The binder, an antibody Fv, covered a largely helical surface of an HNH endonuclease from Acinetobacter, together with neighbouring loops and strands. All structures and binding effects reported here, however plausible, were computed predictions and not measurements.

Target sequence: MSYKLPKPGTHKAQLLVQLLNGNVVRNSKAKNDLDTANPATAMSQLRLDDHWDDLIERKRIPSKSSTGHDVYVKEYYMTAKTIMELKDSDPRIEKYLEHHRKS

Starting heavy and light chains: VH: QVQLVESGGGVVQPGRSLRLSCAASGFTFSKHHMHWVRQAPGKGLEWVALILRHRGNKYYADSVKGRFTISRDNSKNTVYLQVNTLRAEDTALYYCARTDNDSIRGRATALDYWGQGTLVTVSS VL: QSVLTQPPSVSAAPGQMVTISCSGSSSNFFLYDISWYQHLPGTAPKLLIYDNTKRASGIPDRFSGSKSGTSVTLGITGLQTGDEADYYCGTLDQQPLAYVFGGGTKLTVL

The two are predicted to dock like this:
């Protein structure tokens, strides 16, 4: 197991909590692969620096930017199977979620 | 042949307790998450509880939380449901069911085999 | 927790076809993996379809699952009197982690 839990209170932690609760996280980007190749965002840092990429599903949807350009909107989520198996294998997951519920 | 056999149902007064058992055979029990599901007379299927295969994390429907306890004993290939503080609305046929733990993605969440059920009747 | 909505009943004659829909209250419904269960009175429920569209082992191909936008559909062709049963959709929800069934659909074969 190579993933690590982000420090509580960070944007990465907020995104991970959303994913572990079964929420879809949207991350609007330009149409090509520039946003995935330059990991400046908290989602890219979670996936690549904290090693969650193999556990997070991705879907790109064609869309329009606020300025009307053709772009792709990325949707990120975890499957119910992945969440269930994480909770079954790692006792920290439920505690992490409980901590963020209180704050 | 996969088999799940529930037992321990009966007629009880409100406020009393029962322990339901589900004996499993024909598969590697310890590799499967287990559920309890009930059906009250004239009603649909209602999920009751889940216990995970490895760490035994337990999850409950709101209607039974605090009153029911799911547990498992992998050495006996058995899942249990302790049903405490029984109410009239707990009257139902209680099924156990397993998840499919096949390596094929997606099947680990379906309830692929079910028992025949054990009847709990709560009456004064 | 998500609510799965099914029609309360459907009916058709032997040899005909029916569909049974299942839709969720969550905006994330399109991501859910829906299973379908057949429940003949006096018997154990039986898994028909998993992962929205895949038939369980031993289920004949006249049972099918499909997914379209906001709903998942069970199709039954070549209806037989033995198909008269209650049909449930179900899914594993993660808000919180819980299994959820639809209200069920009674199929009558006239």
């Amino acid at each position: 197991m190579s993933y690590k839990l982000p420090k509580p209170g960070t944007h990465k932690a907020q995104l991970l909590v959303q994913l572990l609760n079964g929420n879809v996280v949207r991350n609007s980007k330009a149409k090509n692969d520039l946003d995935t190749a330059n990991p400046a965002t908290a989602m890219s840092q979670l996936r690549l620096d904290d090693h969650w990429d193999d556990l997070i599903e991705r879907k790109r949807i064609p869309s329009k930017s606020s300025t009307g350009h053709d772009v792709y909107v990325k949707e990120y989520y975890m499957t119910a199977k992945t969440i269930m198996e994480l909770k079954d294998s790692d006792p920290r997951i439920e505690k992490y979620l409980e901590h963020h519920r209180k704050s | 042949q996969v088999q799940l056999v529930e037992s321990g149902g009966g007629v009880v007064q409100p406020g009393r307790s029962l322990r339901l058992s589900c004996a499993a055979s024909g598969f590697t029990f310890s590799k499967h998450h287990m559920h309890w599901v009930r059906q009250a007379p004239g009603k649909g299927l209602e999920w009751v509880a889940l216990i995970l295969r490895h760490r035994g994390n337990k999850y409950y429907a709101d209607s039974v939380k605090g009153r029911f306890t799911i547990s498992r004993d992998n050495s006996k290939n058995t899942v249990y449901l302790q049903v405490n503080t029984l109410r009239a609305e707990d009257t139902a046929l209680y099924y156990c069911a397993r998840t499919d733990n096949d390596s094929i993605r997606g099947r680990a969440t379906a309830l692929d085999y079910w028992g025949q059920g054990t009847l709990v009747t709560v009456s004064s | 927790q998500s609510v799965l909505t099914q029609p309360p009943s459907v009916s058709a004659a032997p040899g005909q076809m029916v569909t049974i829909s299942c839709s969720g209250s969550s905006s994330n419904f399109f991501l859910y993996d829906i299973s379908w269960y057949q429940h003949l009175p006096g018997t154990a429920p039986k898994l028909l379809i998993y992962d929205n569209t895949k038939r369980a082992s031993g289920i004949p191909d006249r049972f099918s699952g499909s997914k379209s936008g906001t709903s998942v559909t069970l199709g039954i062709t070549g209806l037989q009197t033995g198909d008269e049963a209650d049909y449930y959709c179900g899914t594993l929800d993660q808000q919180p982690l819980a299994y959820v069934f639809g209200g069920g659909t009674k199929l009558t074969v006239l």

Residues were numbered sequentially along each chain, without an antibody numbering scheme. The heavy chain lay mainly over target Lys81 to Glu94, while the light chain reached from target Met84 across Ala80 to the loop around Gly22. Each mutant was compared with the parent, the best design up to that point.

## Light N28L

Light Asn28 hydrogen-bonded to the backbone of target Gly22. Following N28L, the complex was predicted to be less stable. The mutant could not be placed reliably on the target. Leucine cannot form that bond, though an altered loop shape may also have mattered.

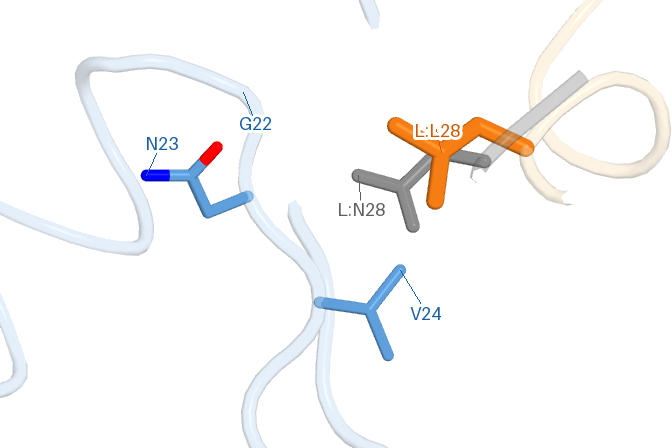
Light N28L near target Gly22, Asn23 and Val24, with the old side chain gray, the new one orange and target residues blue. In every panel, a dashed line is a polar contact in that particular model; the text goes by what most predictions agree on, which may be fewer bonds.

## Heavy R53A and Y59E

Heavy Arg53 formed a salt bridge with target Glu85, and heavy Tyr59 hydrogen-bonded to target Glu94. The computed verdict on R53A with Y59E was greatly worsened binding. No dependable pose emerged. Removing a positive charge and adding a negative one probably suited this acidic surface poorly.

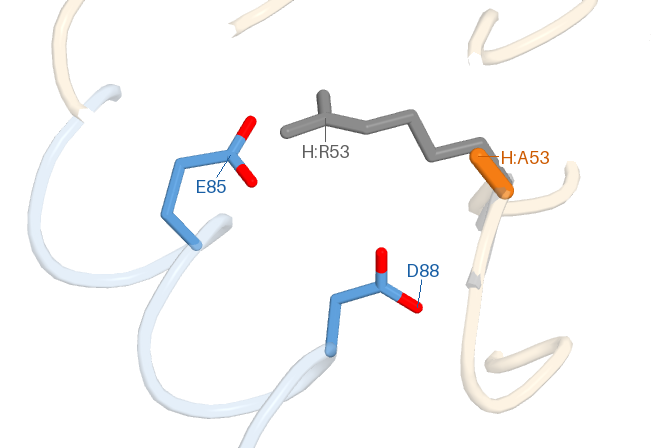
Heavy R53A beside target Glu85 and Asp88.

## Heavy R55V and Y59T

Heavy Arg55 lay against target Asp88, Ser89 and Pro91, its backbone bonding to Asp88, while heavy Tyr59 reached target Glu94. The R55V and Y59T mutant was predicted to be detrimental to binding. Its position was uncertain, but both short, branched replacements plausibly lacked the reach of the originals.

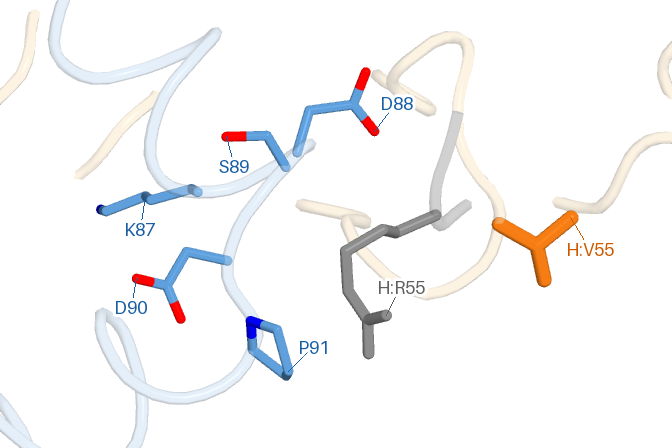
Heavy R55V, laid onto the parent's pose, near target Asp88, Ser89 and Pro91.

## Heavy T109Q and light N28T

Heavy Thr109 rested on target Lys81, and light Asn28 bonded to the target Gly22 backbone. Relative to the parent, the modelled outcome for T109Q with N28T was a loss. Without a trustworthy pose, the cause stayed unclear, although both replacements of Asn28 had now appeared in poorer mutants.

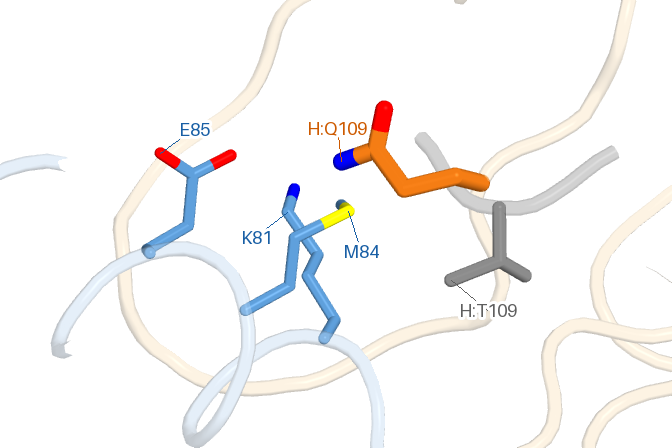
Heavy T109Q near target Lys81, Met84 and Glu85.

## Heavy H54N and light L97K

Heavy His54 touched target Asp88 and bonded to it through its own backbone, while light Leu97 packed against target Met84. With H54N and L97K included, the binder was expected to underperform the parent. The arrangement of the complex was unresolved. A charge beside the hydrophobic methionine was a plausible, unisolated cause.

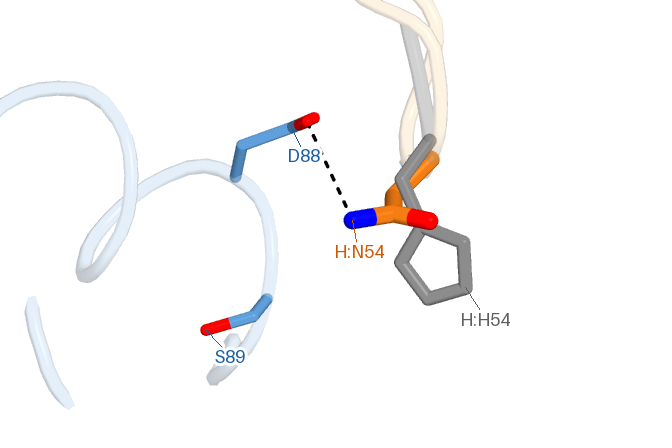
Heavy H54N beside target Asp88 and Ser89.

## Heavy L52Y and R55G

Heavy Leu52 contacted target Met84 and Asp88, and heavy Arg55 spanned target Asp88, Ser89 and Pro91. Following L52Y and R55G, the modelled complex was far less stable. No convincing pose was found. Tyrosine may have crowded the helix, while glycine removed the arginine's packing and perhaps loosened the loop.

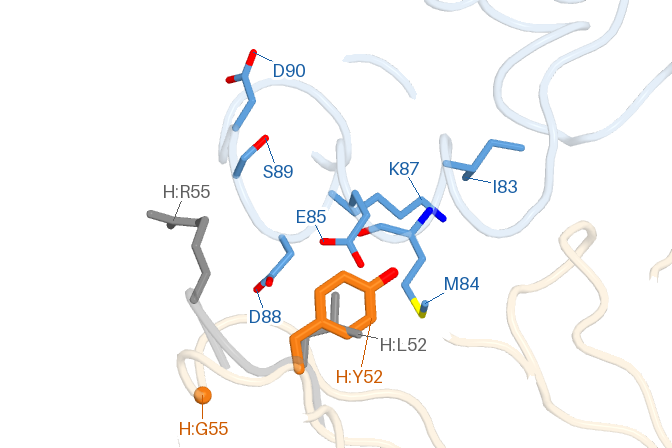
Heavy L52Y and R55G, laid onto the parent's pose, near target Met84, Asp88 and Ser89.

## Heavy H54K and Y59N

Heavy His54 sat against target Asp88, and heavy Tyr59 bonded to target Glu94. For H54K with Y59N, the predicted verdict was sharply worsened binding. The mutant's placement was again doubtful. All three mutants lacking Tyr59 had fared badly, suggesting that its long aromatic side chain mattered, although it was never changed alone.

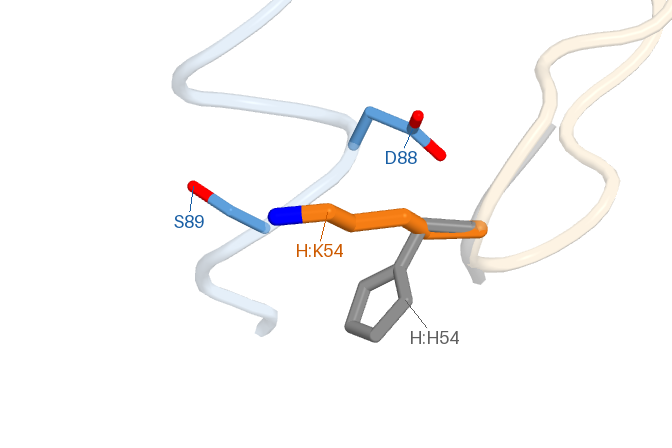
Heavy H54K beside target Asp88 and Ser89.

## Light Q95A

Light Gln95 packed against target Asn21 and hydrogen-bonded to its backbone and to target Asn23. Q95A was computed to be inconsequential. Alanine only grazed Asn21, so the lost bonds apparently contributed little, perhaps because water could replace them.

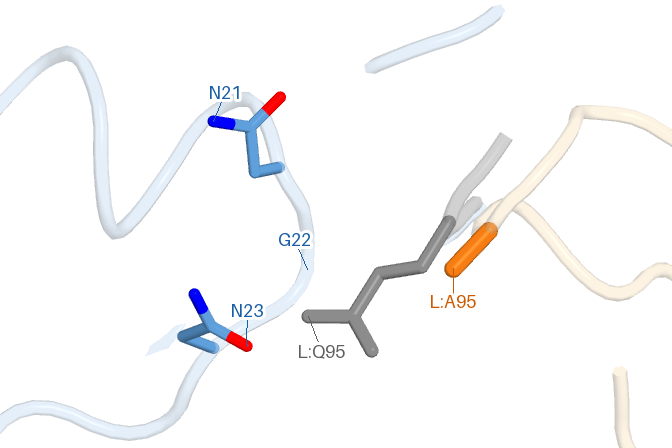
Light Q95A beside target Asn21, Gly22 and Asn23.

## Heavy N57V and light L97E

Heavy Asn57 bonded to the backbone of target Lys87, and light Leu97 lay on target Met84. Against the parent, N57V with L97E gave a predicted loss. No pose was well supported. Charges of either sign at light 97 had now accompanied losses, consistent with a preference for nonpolar contact, though valine's inability to hydrogen-bond could have contributed.

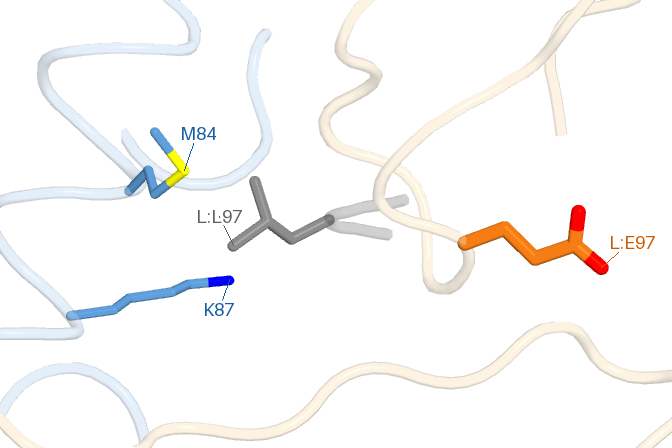
Light L97E, laid onto the parent's pose, near target Met84 and Lys87.

## Heavy H33F

Heavy His33 packed against target Met84 and bonded to target Glu85. Carrying H33F, the binder was expected to track the parent closely. Phenylalanine lost the bond but touched target Met84 and Asp88. The backbone bond to Asp88 passed from heavy Arg55 to Arg53, and the heavy Gly106 backbone bonded to target Lys81. These changes seemingly balanced, and the mutation was not kept.

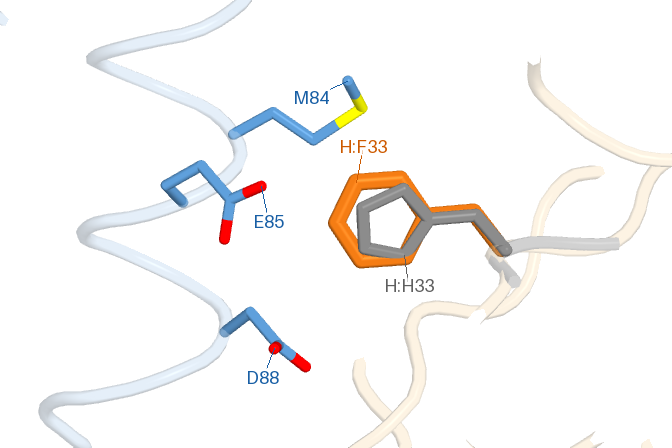
Heavy H33F near target Met84, Glu85 and Asp88.

## Light L31Y and Y32E

Light Leu31 packed against target Val24 and Tyr77, whereas light Tyr32 made no persistent contact. Following L31Y and Y32E, the predicted complex was more stable, and this mutant became the parent. Tyr31 kept the packing and added a hydrogen bond to target Glu75. Glu32 touched target Ala80 and bonded to its backbone, and light Gln94 gained a bond to the target Met78 backbone. Glutamate may have suited the free amide groups at the start of the helix, but the two mutations were not separated.

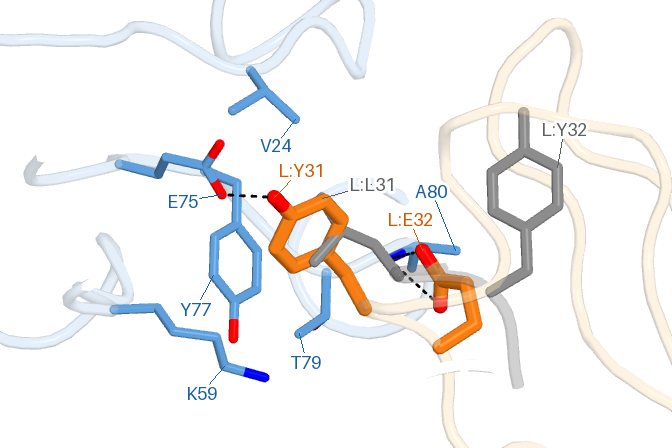
Light L31Y and Y32E near target Val24, Glu75, Tyr77 and Ala80.

## Heavy H54K and light Q95K

Heavy His54 contacted target Asp88, and light Gln95 bonded to target Asn21 and Asn23. The computed verdict on H54K with Q95K was improved binding, and both were carried forward. Lys54 kept its backbone bond and packed against target Asp88 and Ser89. Lys95 touched target Gly22 and bonded to Asn23. Heavy Arg105 gained a bond to the target Asp54 backbone, while light Asn28 and Gln94 lost their bonds to the target backbone.

Added positive charge near acidic residues may have helped, though neither lysine could be credited alone. The result also pointed to Y59N as the likelier cause of the earlier loss with H54K.

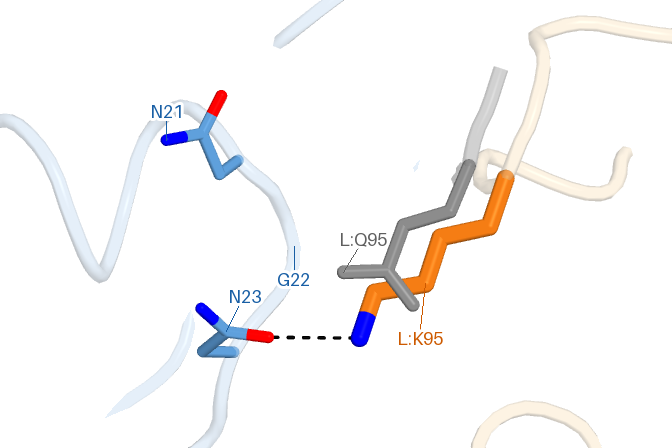
Light Q95K beside target Asn21, Gly22 and Asn23.

## Heavy L50E and light L92E

Heavy Leu50 brushed target Met84, and light Leu92 packed against target Ala80 and Met84. The L50E and L92E mutant was predicted to be highly detrimental to binding. It could not be positioned with any certainty. Burying two carboxylates against this hydrophobic patch would probably have been costly.

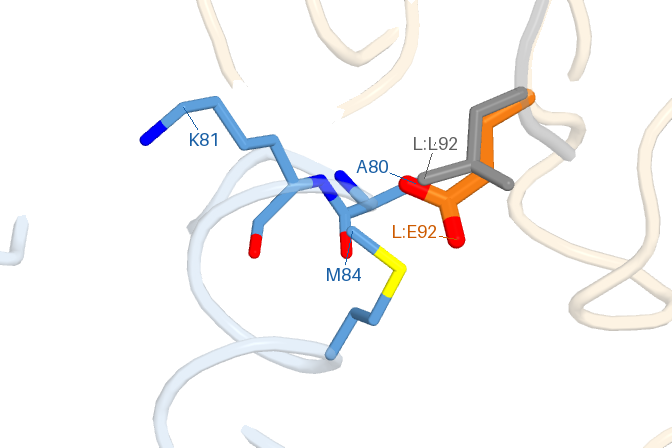
Light L92E, laid onto the parent's pose, near target Ala80, Lys81 and Met84.

## Heavy R105D and light K95N

Heavy Arg105 touched and bonded to target Asp54, while light Lys95 contacted target Gly22 and Asn23. Compared with the parent, the modelled outcome for R105D with K95N was essentially unchanged, and neither was kept. Asp105 had no lasting contact, and Asn95 bonded to target Asn21. Light Glu32 left target Ala80, but the heavy Tyr59 and light Asn28 bonds reappeared, possibly in compensation.

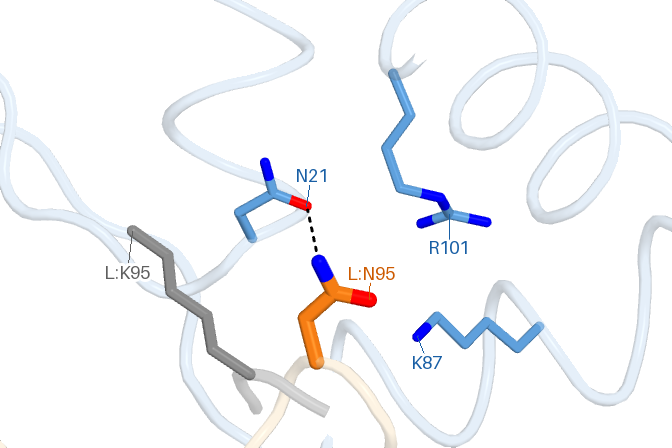
Light K95N, with the parent laid onto the new pose, near target Asn21, Lys87 and Arg101.

## Light F30H and Y31W

Light Phe30 rested on target Lys59, and light Tyr31 engaged target Val24, Tyr77 and Glu75. With F30H and Y31W, the binder was expected to roughly match the parent, which was retained. Neither new residue held a steady contact, and light Glu32 lost target Ala80. The contacts did not explain why this cost so little.

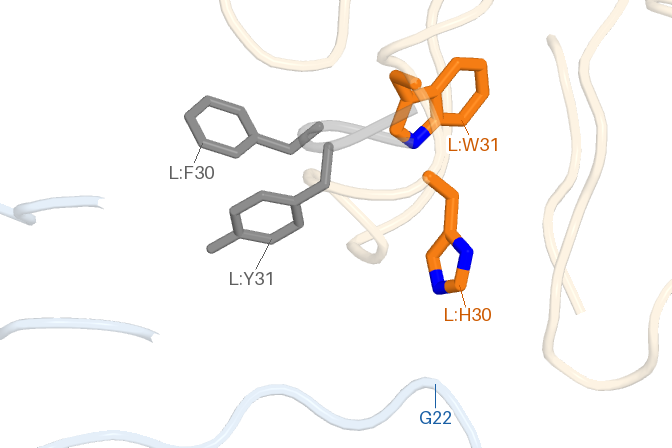
Light F30H and Y31W, with the parent laid onto the new pose, near target Gly22.

## Heavy T109I and light K95Y

Heavy Thr109 lay on target Lys81, and light Lys95 touched target Gly22 and bonded to Asn23. Following T109I and K95Y, the computed complex was less stable. Ile109 still touched Lys81, while Tyr95 moved to target Asn21 without a hydrogen bond. Heavy Arg105 lost its bond, although heavy Tyr59 and light Asn28 regained theirs. Since light 95 had tolerated alanine, added bulk at either site seemed a likelier cause than the missing Asn23 bond.

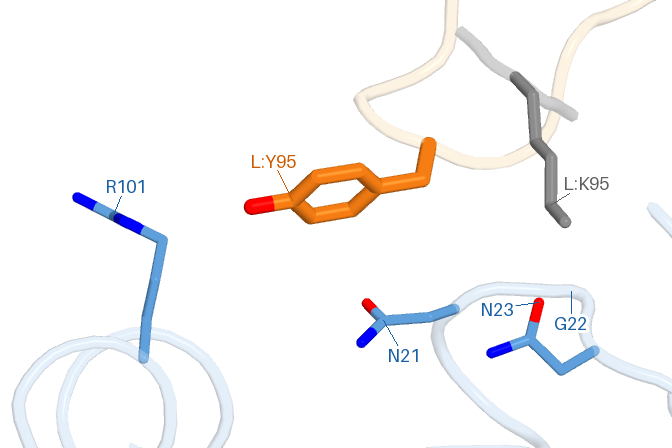
Light K95Y near target Asn21, Gly22 and Asn23.

## Light Q94P

Light Gln94 packed against target Gly22 and Ala80. The predicted verdict on Q94P was improved binding, and it joined the parent. Proline kept both contacts. Heavy His33 gained contact with target Asp88, heavy Arg55 with Ser89 and heavy Tyr59 with Glu94, while heavy Arg105 lost its bond. Proline may have stiffened the loop in a shape that seated the whole Fv better.

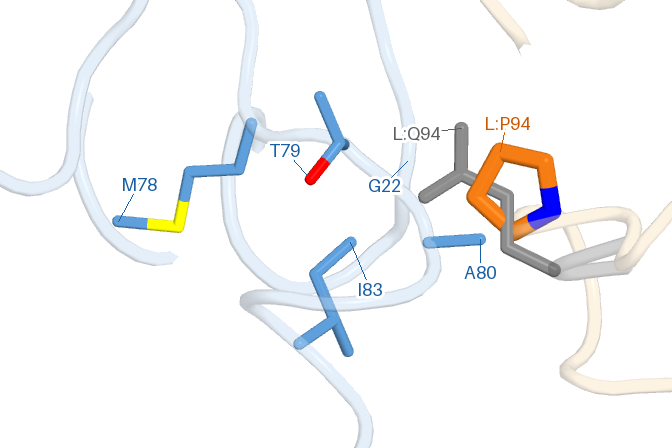
Light Q94P near target Gly22, Ala80 and Ile83.

## Heavy L52G and N57S

Heavy Leu52 packed against target Met84 and Asp88, while heavy Asn57 now only skimmed target Lys87 and Glu94. The L52G and N57S mutant was computed to be neutral and was not adopted. Gly52 scarcely reached Asp88, but Ser57 bonded to it through backbone and side chain, and heavy Leu50 closed onto Met84. These gains may have offset the lost leucine packing, the heavy Arg53 salt bridge to Asp88 and the heavy Tyr59 bond.

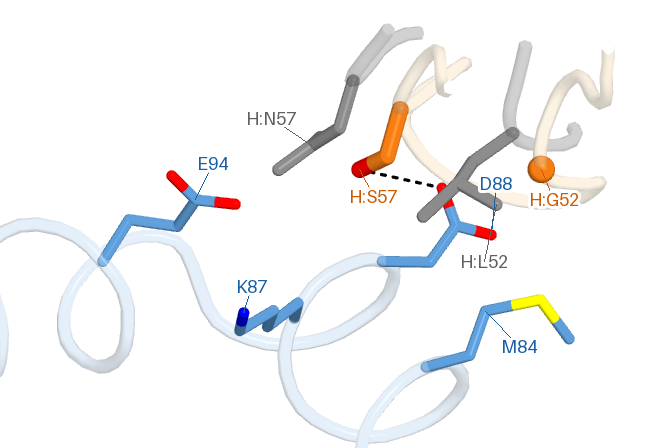
Heavy L52G and N57S near target Met84, Lys87, Asp88 and Glu94.

## The resulting design

The best design carried heavy H54K and light L31Y, Y32E, Q94P and Q95K. It was predicted to bind far better than the starting Fv, with a confidently modelled interface.

Final heavy and light chains: VH: QVQLVESGGGVVQPGRSLRLSCAASGFTFSKHHMHWVRQAPGKGLEWVALILRKRGNKYYADSVKGRFTISRDNSKNTVYLQVNTLRAEDTALYYCARTDNDSIRGRATALDYWGQGTLVTVSS VL: QSVLTQPPSVSAAPGQMVTISCSGSSSNFFYEDISWYQHLPGTAPKLLIYDNTKRASGIPDRFSGSKSGTSVTLGITGLQTGDEADYYCGTLDPKPLAYVFGGGTKLTVL

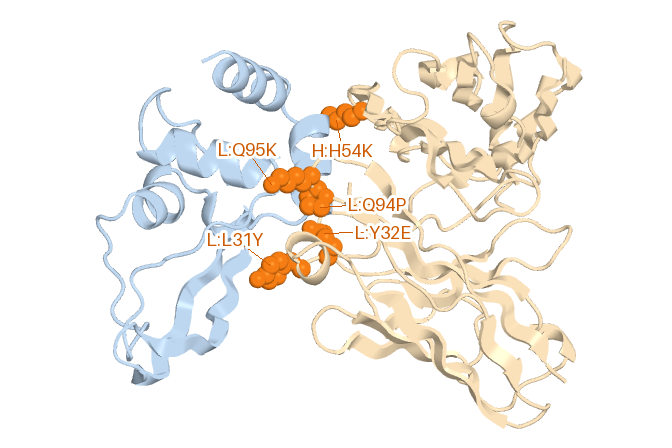
The whole final complex, with the target pale blue, the binder pale orange and side chains differing from the start as orange spheres.

The predictions favored a nonpolar centre, with light Leu92 and Leu97 and heavy Leu52 around target Met84, and a ring at heavy 33, either histidine or phenylalanine. Beside it, they favored basic residues at heavy 53 to 55 facing target Glu85 and Asp88, tyrosine at heavy 59 reaching Glu94, and threonine at heavy 109 against Lys81. In the light chain, Pro94 was the only gain isolated to one mutation. Tyr31 and Glu32 helped as a pair, although their contacts proved dispensable in one mutant, and position 95 accepted small or polar residues.

The predictions disfavored charges around target Met84, shortening heavy Arg53, Arg55 or Tyr59, enlarging heavy 52 or 109, and replacing light Asn28. Except for N28L, these cautions rested on paired mutations, so they applied less firmly to any single position.